# Designing a nanobody against an HTH LytTR-type domain

The target was an HTH LytTR-type domain-containing protein from Bacillales.

Target sequence: MHILSVTSCPDGLSGIYNLSVDAVNYMEGDSAQRRVVIYTLTDVFYMPGSIKFWQTALNNSGYAFADIDRNILVNSANVKLLDSDKKEAYFDYEIKKQSQRCGIAFHKYKVHELFIRTFNPDVVIR

Starting nanobody, numbered sequentially along the chain: QVQLVESGGGLVQAGGSLRLSCAASGSDLSGNIVGWYRQAPGKQRELVAAILYGNFKAYADSVKGRFTLSRDNAKNTVYLQMNSLKPEDTAVYYCNVDADDSYWGQGTQVTVSS

All structures and binding outcomes here were computed, and none was measured in the lab.

## CDR1 and CDR2 around target V111 and F115

The first trial made I33P/Y59E in the starting nanobody, which served as the template (the best design so far). In CDR1, I33 had rested against target V111, while Y59 in CDR2 had only grazed target L114. The variant ranked worse. P33 kept no stable contact, E59 remained peripheral, and binder D98 lost target K108. Proline may have distorted the backbone, though the new charge could also have contributed.

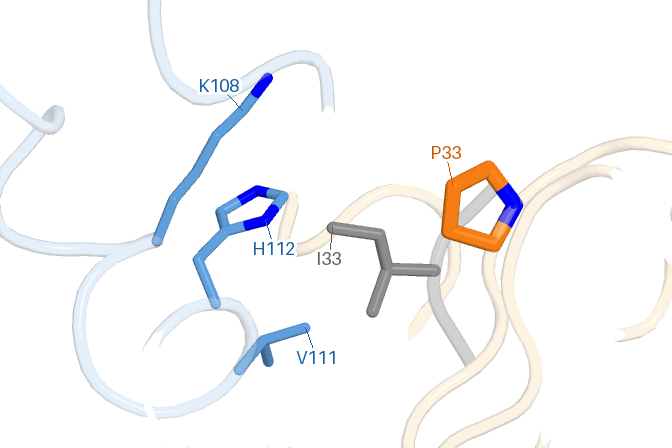
I33P near target K108, V111 and H112, with the old side chain gray, the new one orange and target residues blue. Each close-up shows one of several predicted models, with close polar atoms joined by dashes; the discussion ignores those that don't recur across predictions.

F56V/A58Y changed CDR2, where F56 had lain against target N59, A64, F115 and F119, and A58 against target L114 and T118. This was expected to reduce affinity sharply. No reliable binding pose emerged. Valine may have been too short for its hydrophobic patch, or tyrosine too large for the space alanine had occupied.

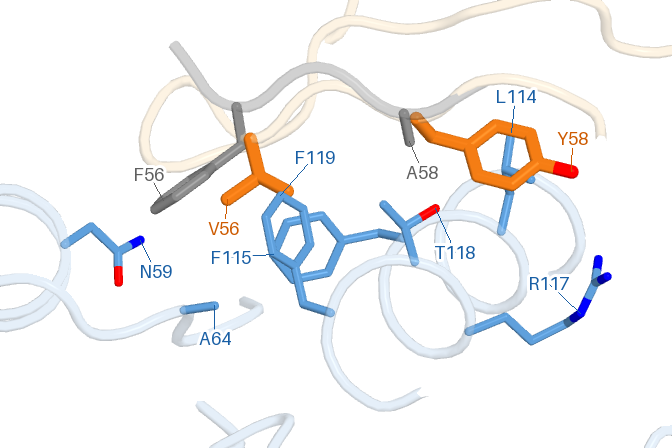
F56V/A58Y laid onto the template's pose, beside target N59, L114, F115, T118 and F119.

I33L/Y59R revisited the isoleucine on target V111 and the tyrosine skirting target L114. The result was a far poorer predicted binder. Its placement was uncertain, so contacts could not show whether the altered branching or the positive charge mattered more.

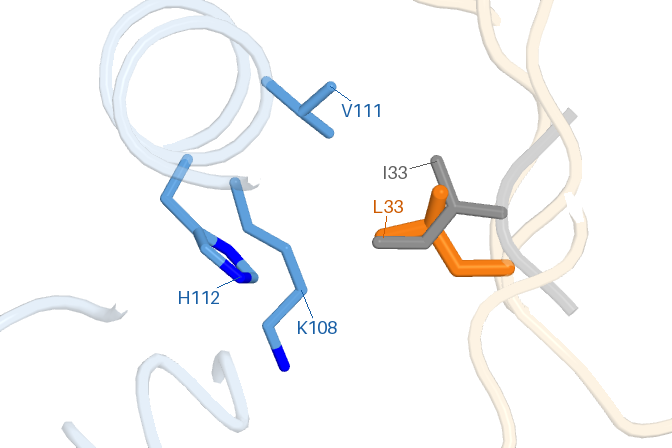
I33L with target K108, V111 and H112.

L52I/F56L replaced the CDR2 leucine on target V111 and F115, along with the ring spanning target N59, A64, F115 and F119. The pair was predicted to be tolerated, without a gain, so the template stayed. I52 lost target V111, L56 lost target F115, and binder Y53 lost target D67. The remaining hydrophobic packing apparently sufficed.

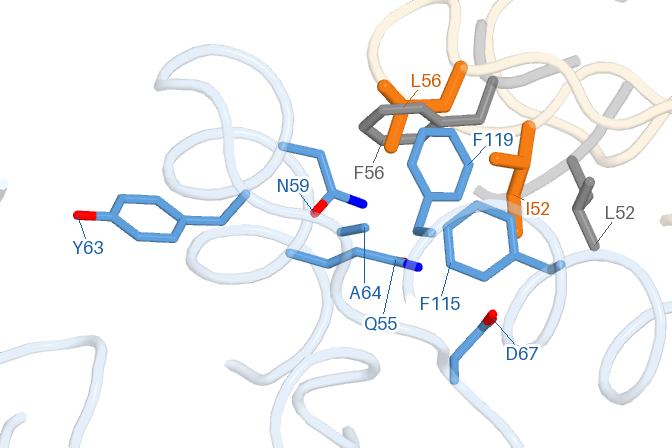
L52I/F56L among target N59, A64, D67, F115 and F119.

## CDR2 and the CDR3 contact with target K108

In A50W/D98S, the original CDR2 alanine had just reached target V111, and the CDR3 aspartate had leaned on target K108. By the model, this variant was much less likely to bind. It had no dependable pose, plausibly because tryptophan could not fit where a methyl group had been.

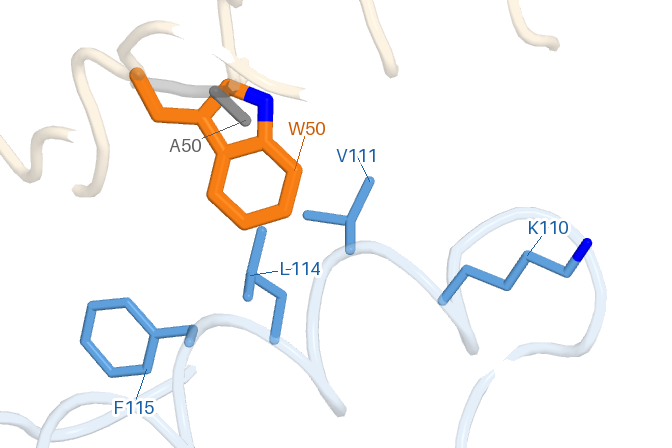
A50W facing target K110, V111, L114 and F115.

K57P/D98Y exchanged a CDR2 lysine at the fringe of target T118 and F119, plus the aspartate on target K108. It ranked worse than the template. Y98 nevertheless lay against target H107 and K108 and hydrogen-bonded to the histidine, and binder L47 reached target K110. P57 had no lasting contact, and its backbone restriction may have outweighed those additions.

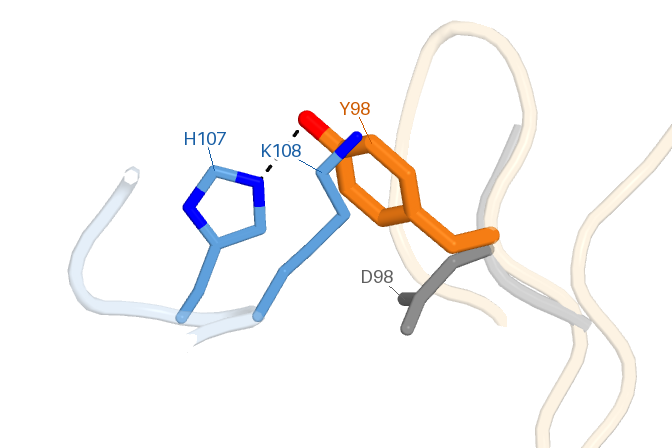
D98Y beside target H107 and K108.

K57R/D98E altered the same residues, near target T118/F119 and K108 respectively, while preserving their charges. Predicted affinity hardly moved. Both new side chains reproduced the old contacts, and binder L47 again met target K110, suggesting room for slightly longer residues at these edges.

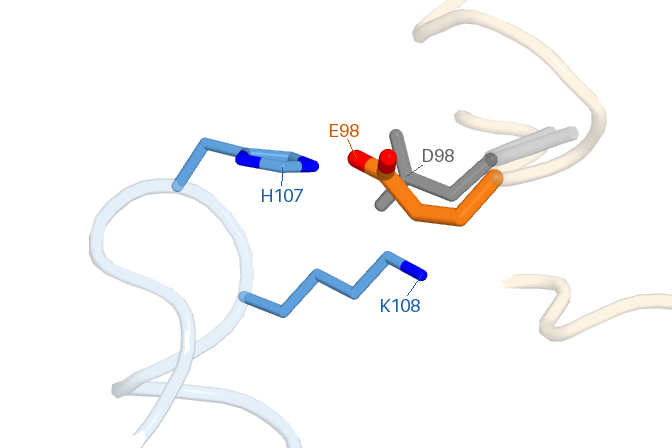
D98E next to target H107 and K108.

Y53H/D98E paired that glutamate substitution near target K108 with a change to CDR2's Y53, which had covered target Q55, A66, D67 and F115. The ranking was about the same. H53 sat on target T56, and E98 only brushed target H107 and K108. Binder A50 and A58 gained target F115 and binder F56 gained target Y63, while binder L52 lost target V111. These shifts may have roughly cancelled.

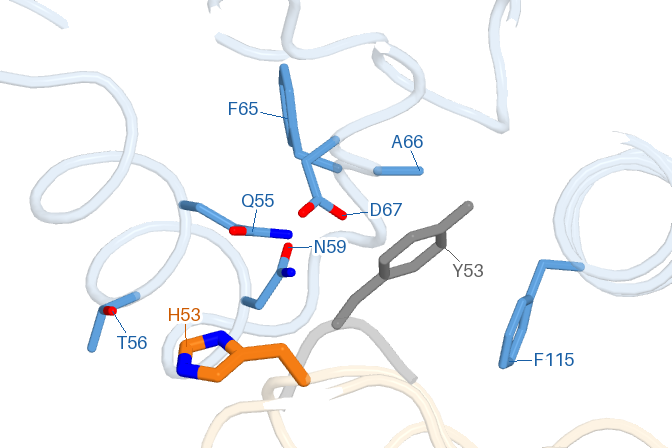
Y53H with target Q55, T56, A66, D67 and F115.

## Facing the helical surface from target V111 to F119

Still on the starting template, I33E/A50F changed two neighbours of target V111, the first in close contact and the second marginal. The substitutions were predicted to be severely damaging. The complex could not be modelled with confidence. A charge beside valine and a bulky ring at binder position 50 were both plausible causes.

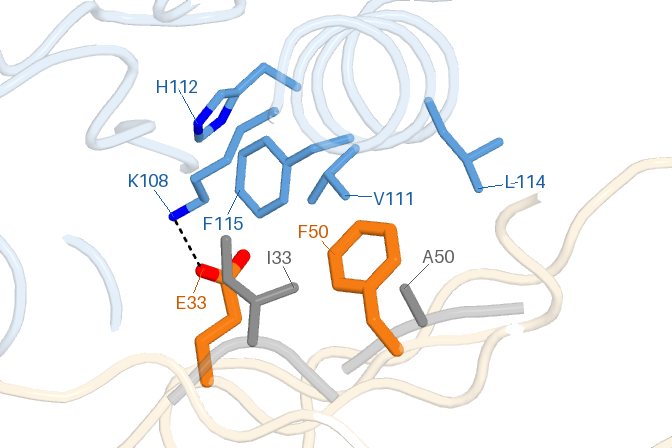
I33E/A50F around target V111, H112, L114 and F115.

I33H/A58F put rings in place of the isoleucine on target V111 and the alanine on target L114 and T118. This ranked far worse. With no trustworthy pose, crowding at binder position 58 was only an inference, although it fitted the earlier tyrosine variant.

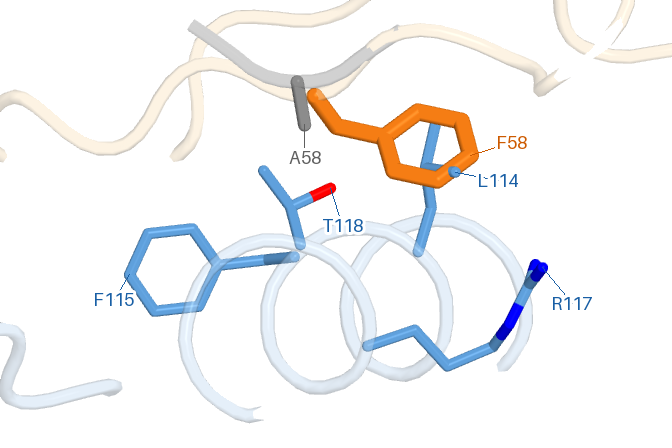
A58F superimposed on the template's pose, with target L114, F115, R117 and T118.

I33V/L52M kept both sites hydrophobic, where I33 had touched target V111 and L52 had touched target V111 and F115. Little change in affinity was expected. The shorter V33 scarcely reached its partner, while M52 retained both of leucine's. Close packing at binder position 33 therefore seemed dispensable in this combination.

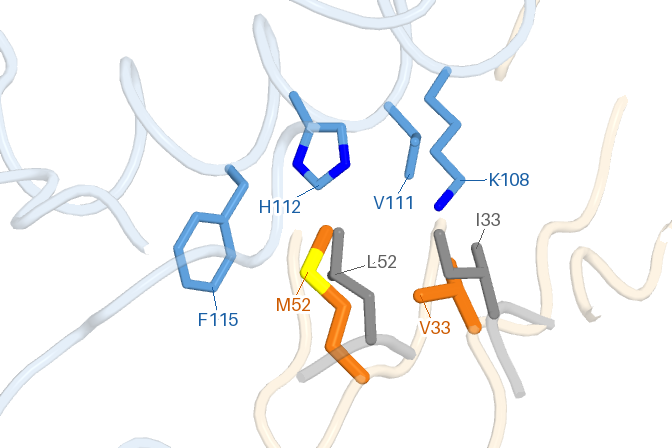
I33V/L52M near target K108, V111, H112 and F115.

Y53M/A58N removed the ring over target Q55, A66, D67 and F115 and enlarged the alanine facing target L114 and T118. Binding became much less likely, by the model. No convincing arrangement was found. Even asparagine may have been too large or polar at binder position 58, though its effect was not isolated.

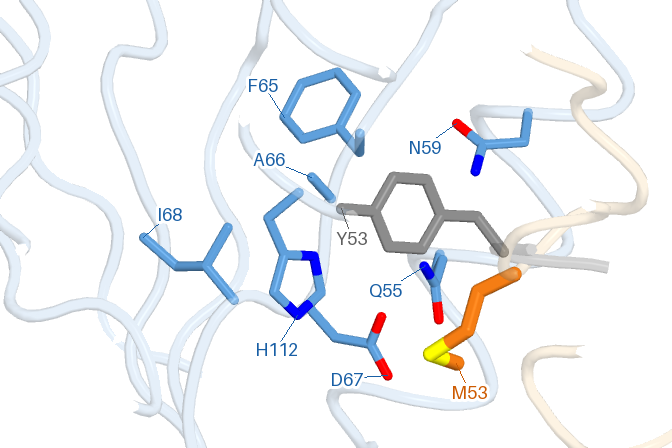
Y53M placed on the template's pose, near target Q55, A66 and D67.

F56Y/A58Y added a hydroxyl to the ring on target N59, A64, F115 and F119, and again replaced the alanine on target L114 and T118. It gave a much poorer predicted binder. The pose was unresolved, as with F56V/A58Y, making the shared A58Y the likelier cause.

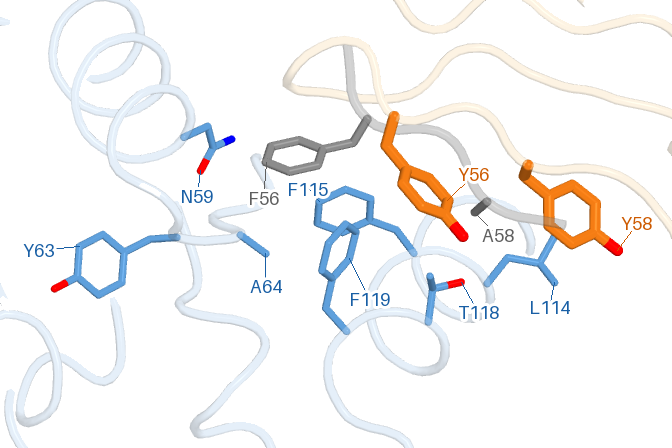
F56Y/A58Y with target N59, Y63, L114, F115, T118 and F119.

A58D/Y59W changed that same alanine and the adjacent tyrosine, which had lightly touched target L114. A large loss of affinity was predicted. The nanobody again lacked a reliable placement. Burying aspartate would probably be costly, and every variant that enlarged A58 had fared badly, albeit always with a second substitution.

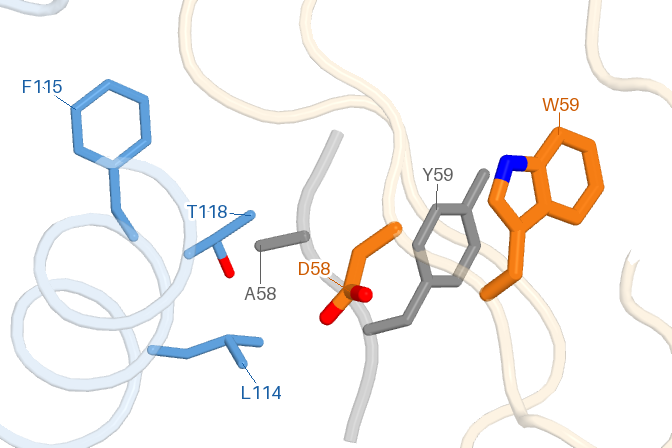
A58D/Y59W opposite target L114, F115 and T118.

## CDR2 across target F115 and the Y63 loop

L52F/D98N replaced the leucine on target V111 and F115 and neutralized the aspartate on target K108. The pair was expected to enhance affinity and became the template. F52 kept leucine's partners, while N98 only skimmed target H107 and K108. Binder A99 took up contact with target K108, and binder Y53 lost target D67. Phenylalanine may have filled the hydrophobic surface more completely, but the CDR3 change could also have helped.

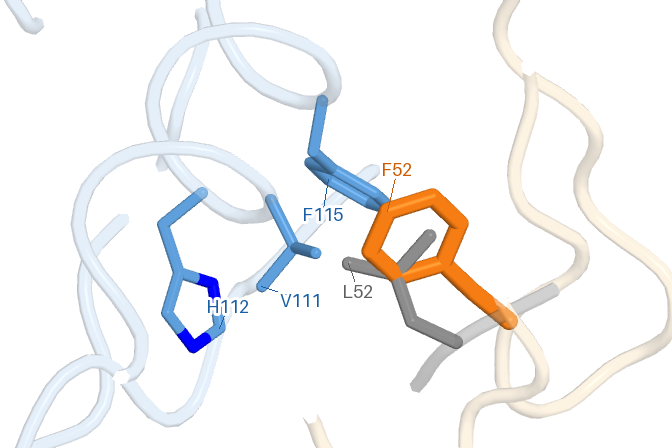
L52F against target V111, H112 and F115.

Y53S/F56Y was made on this new template, in which Y53 touched target Q55 and F56 touched target N59, Y63, A64, F115 and F119. It ranked better and was carried forward. Both positions retained those partners, and Y56 added a hydrogen bond to the backbone of target Y63. That bond may have helped, as might the reduced bulk at binder position 53.

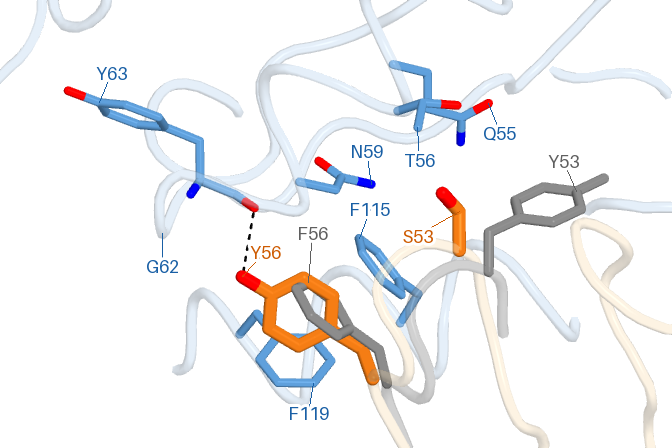
Y53S/F56Y among target Q55, N59, Y63, F115 and F119.

G54S/Y56L then changed a CDR2 glycine just within reach of target N59 and N60, together with the tyrosine bonded to target Y63. This was predicted to be advantageous, and the variant became the template. S54 lightly touched target T56, N59 and N60. L56 gave up target Y63 and the hydrogen bond but kept the other partners. Binder I33 regained target V111, while binder S53 lost target Q55. The contacts did not clearly explain the gain, though serine may have steadied the loop.

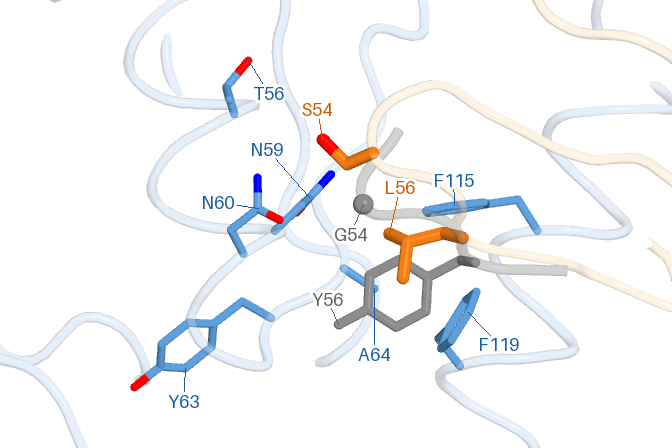
G54S/Y56L near target N59, N60, Y63, A64, F115 and F119.

F52I/K57W replaced the ring on target V111 and F115 and the lysine bordering target T118 and F119. It ranked far worse and was not kept. The pose shifted: I52 held only target F115, W57 made glancing contacts with target F115, T118 and F119, and binder L56 lost target N59, although binder A50 gained target F115. Isoleucine had earlier been tolerated in place of leucine, so the cost may have come from losing the ring, adding tryptophan, or both.

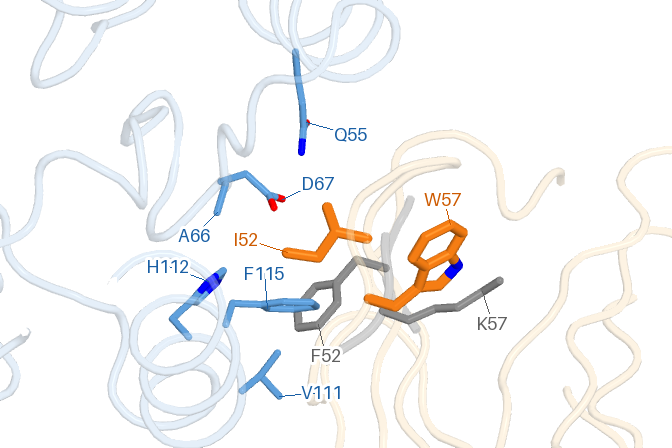
F52I/K57W with target Q55, D67, V111, H112 and F115.

## The interface as a whole

The best design carried L52F/Y53S/G54S/F56L/D98N. It ranked far better than the starting nanobody, and its interface was predicted with confidence.

Final sequence: QVQLVESGGGLVQAGGSLRLSCAASGSDLSGNIVGWYRQAPGKQRELVAAIFSSNLKAYADSVKGRFTLSRDNAKNTVYLQMNSLKPEDTAVYYCNVNADDSYWGQGTQVTVSS

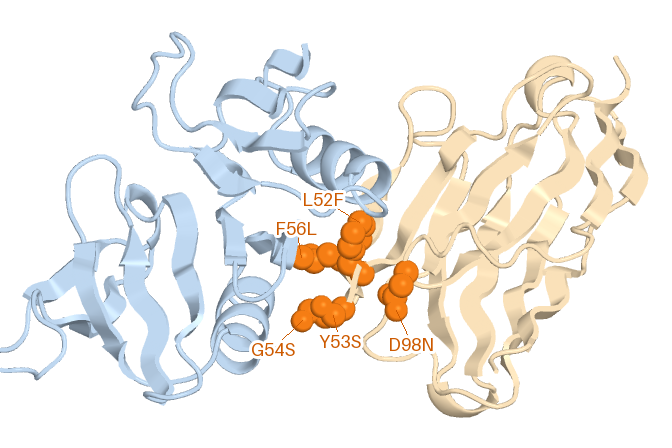
The final complex, with the target pale blue, the binder pale orange and side chains that differ from the start as orange spheres.

The predictions favored a hydrophobic binder face over target V111, L114, F115 and F119. Binder I33 and framework L47 covered one side, with an aromatic F52 on target V111 and F115. Binder position 56 suited a sizeable hydrophobic residue reaching target N59, A64, F115 and F119, and leucine served without a ring or hydrogen bond. At the edges, binder A99 met target K108, and framework D61 formed a salt bridge with target R117, though neither these nor L47 were varied. Small polar residues suited binder positions 53, 54 and 98.

The predictions also favored keeping alanine at binder positions 50 and 58, where the target seemed to leave little room. Larger residues there were the clearest thing to avoid. Because substitutions always came in pairs, the other warnings were less certain: proline at binder position 33 or 57, tryptophan at 57, replacing Y59, and moving beyond isoleucine or valine at 33.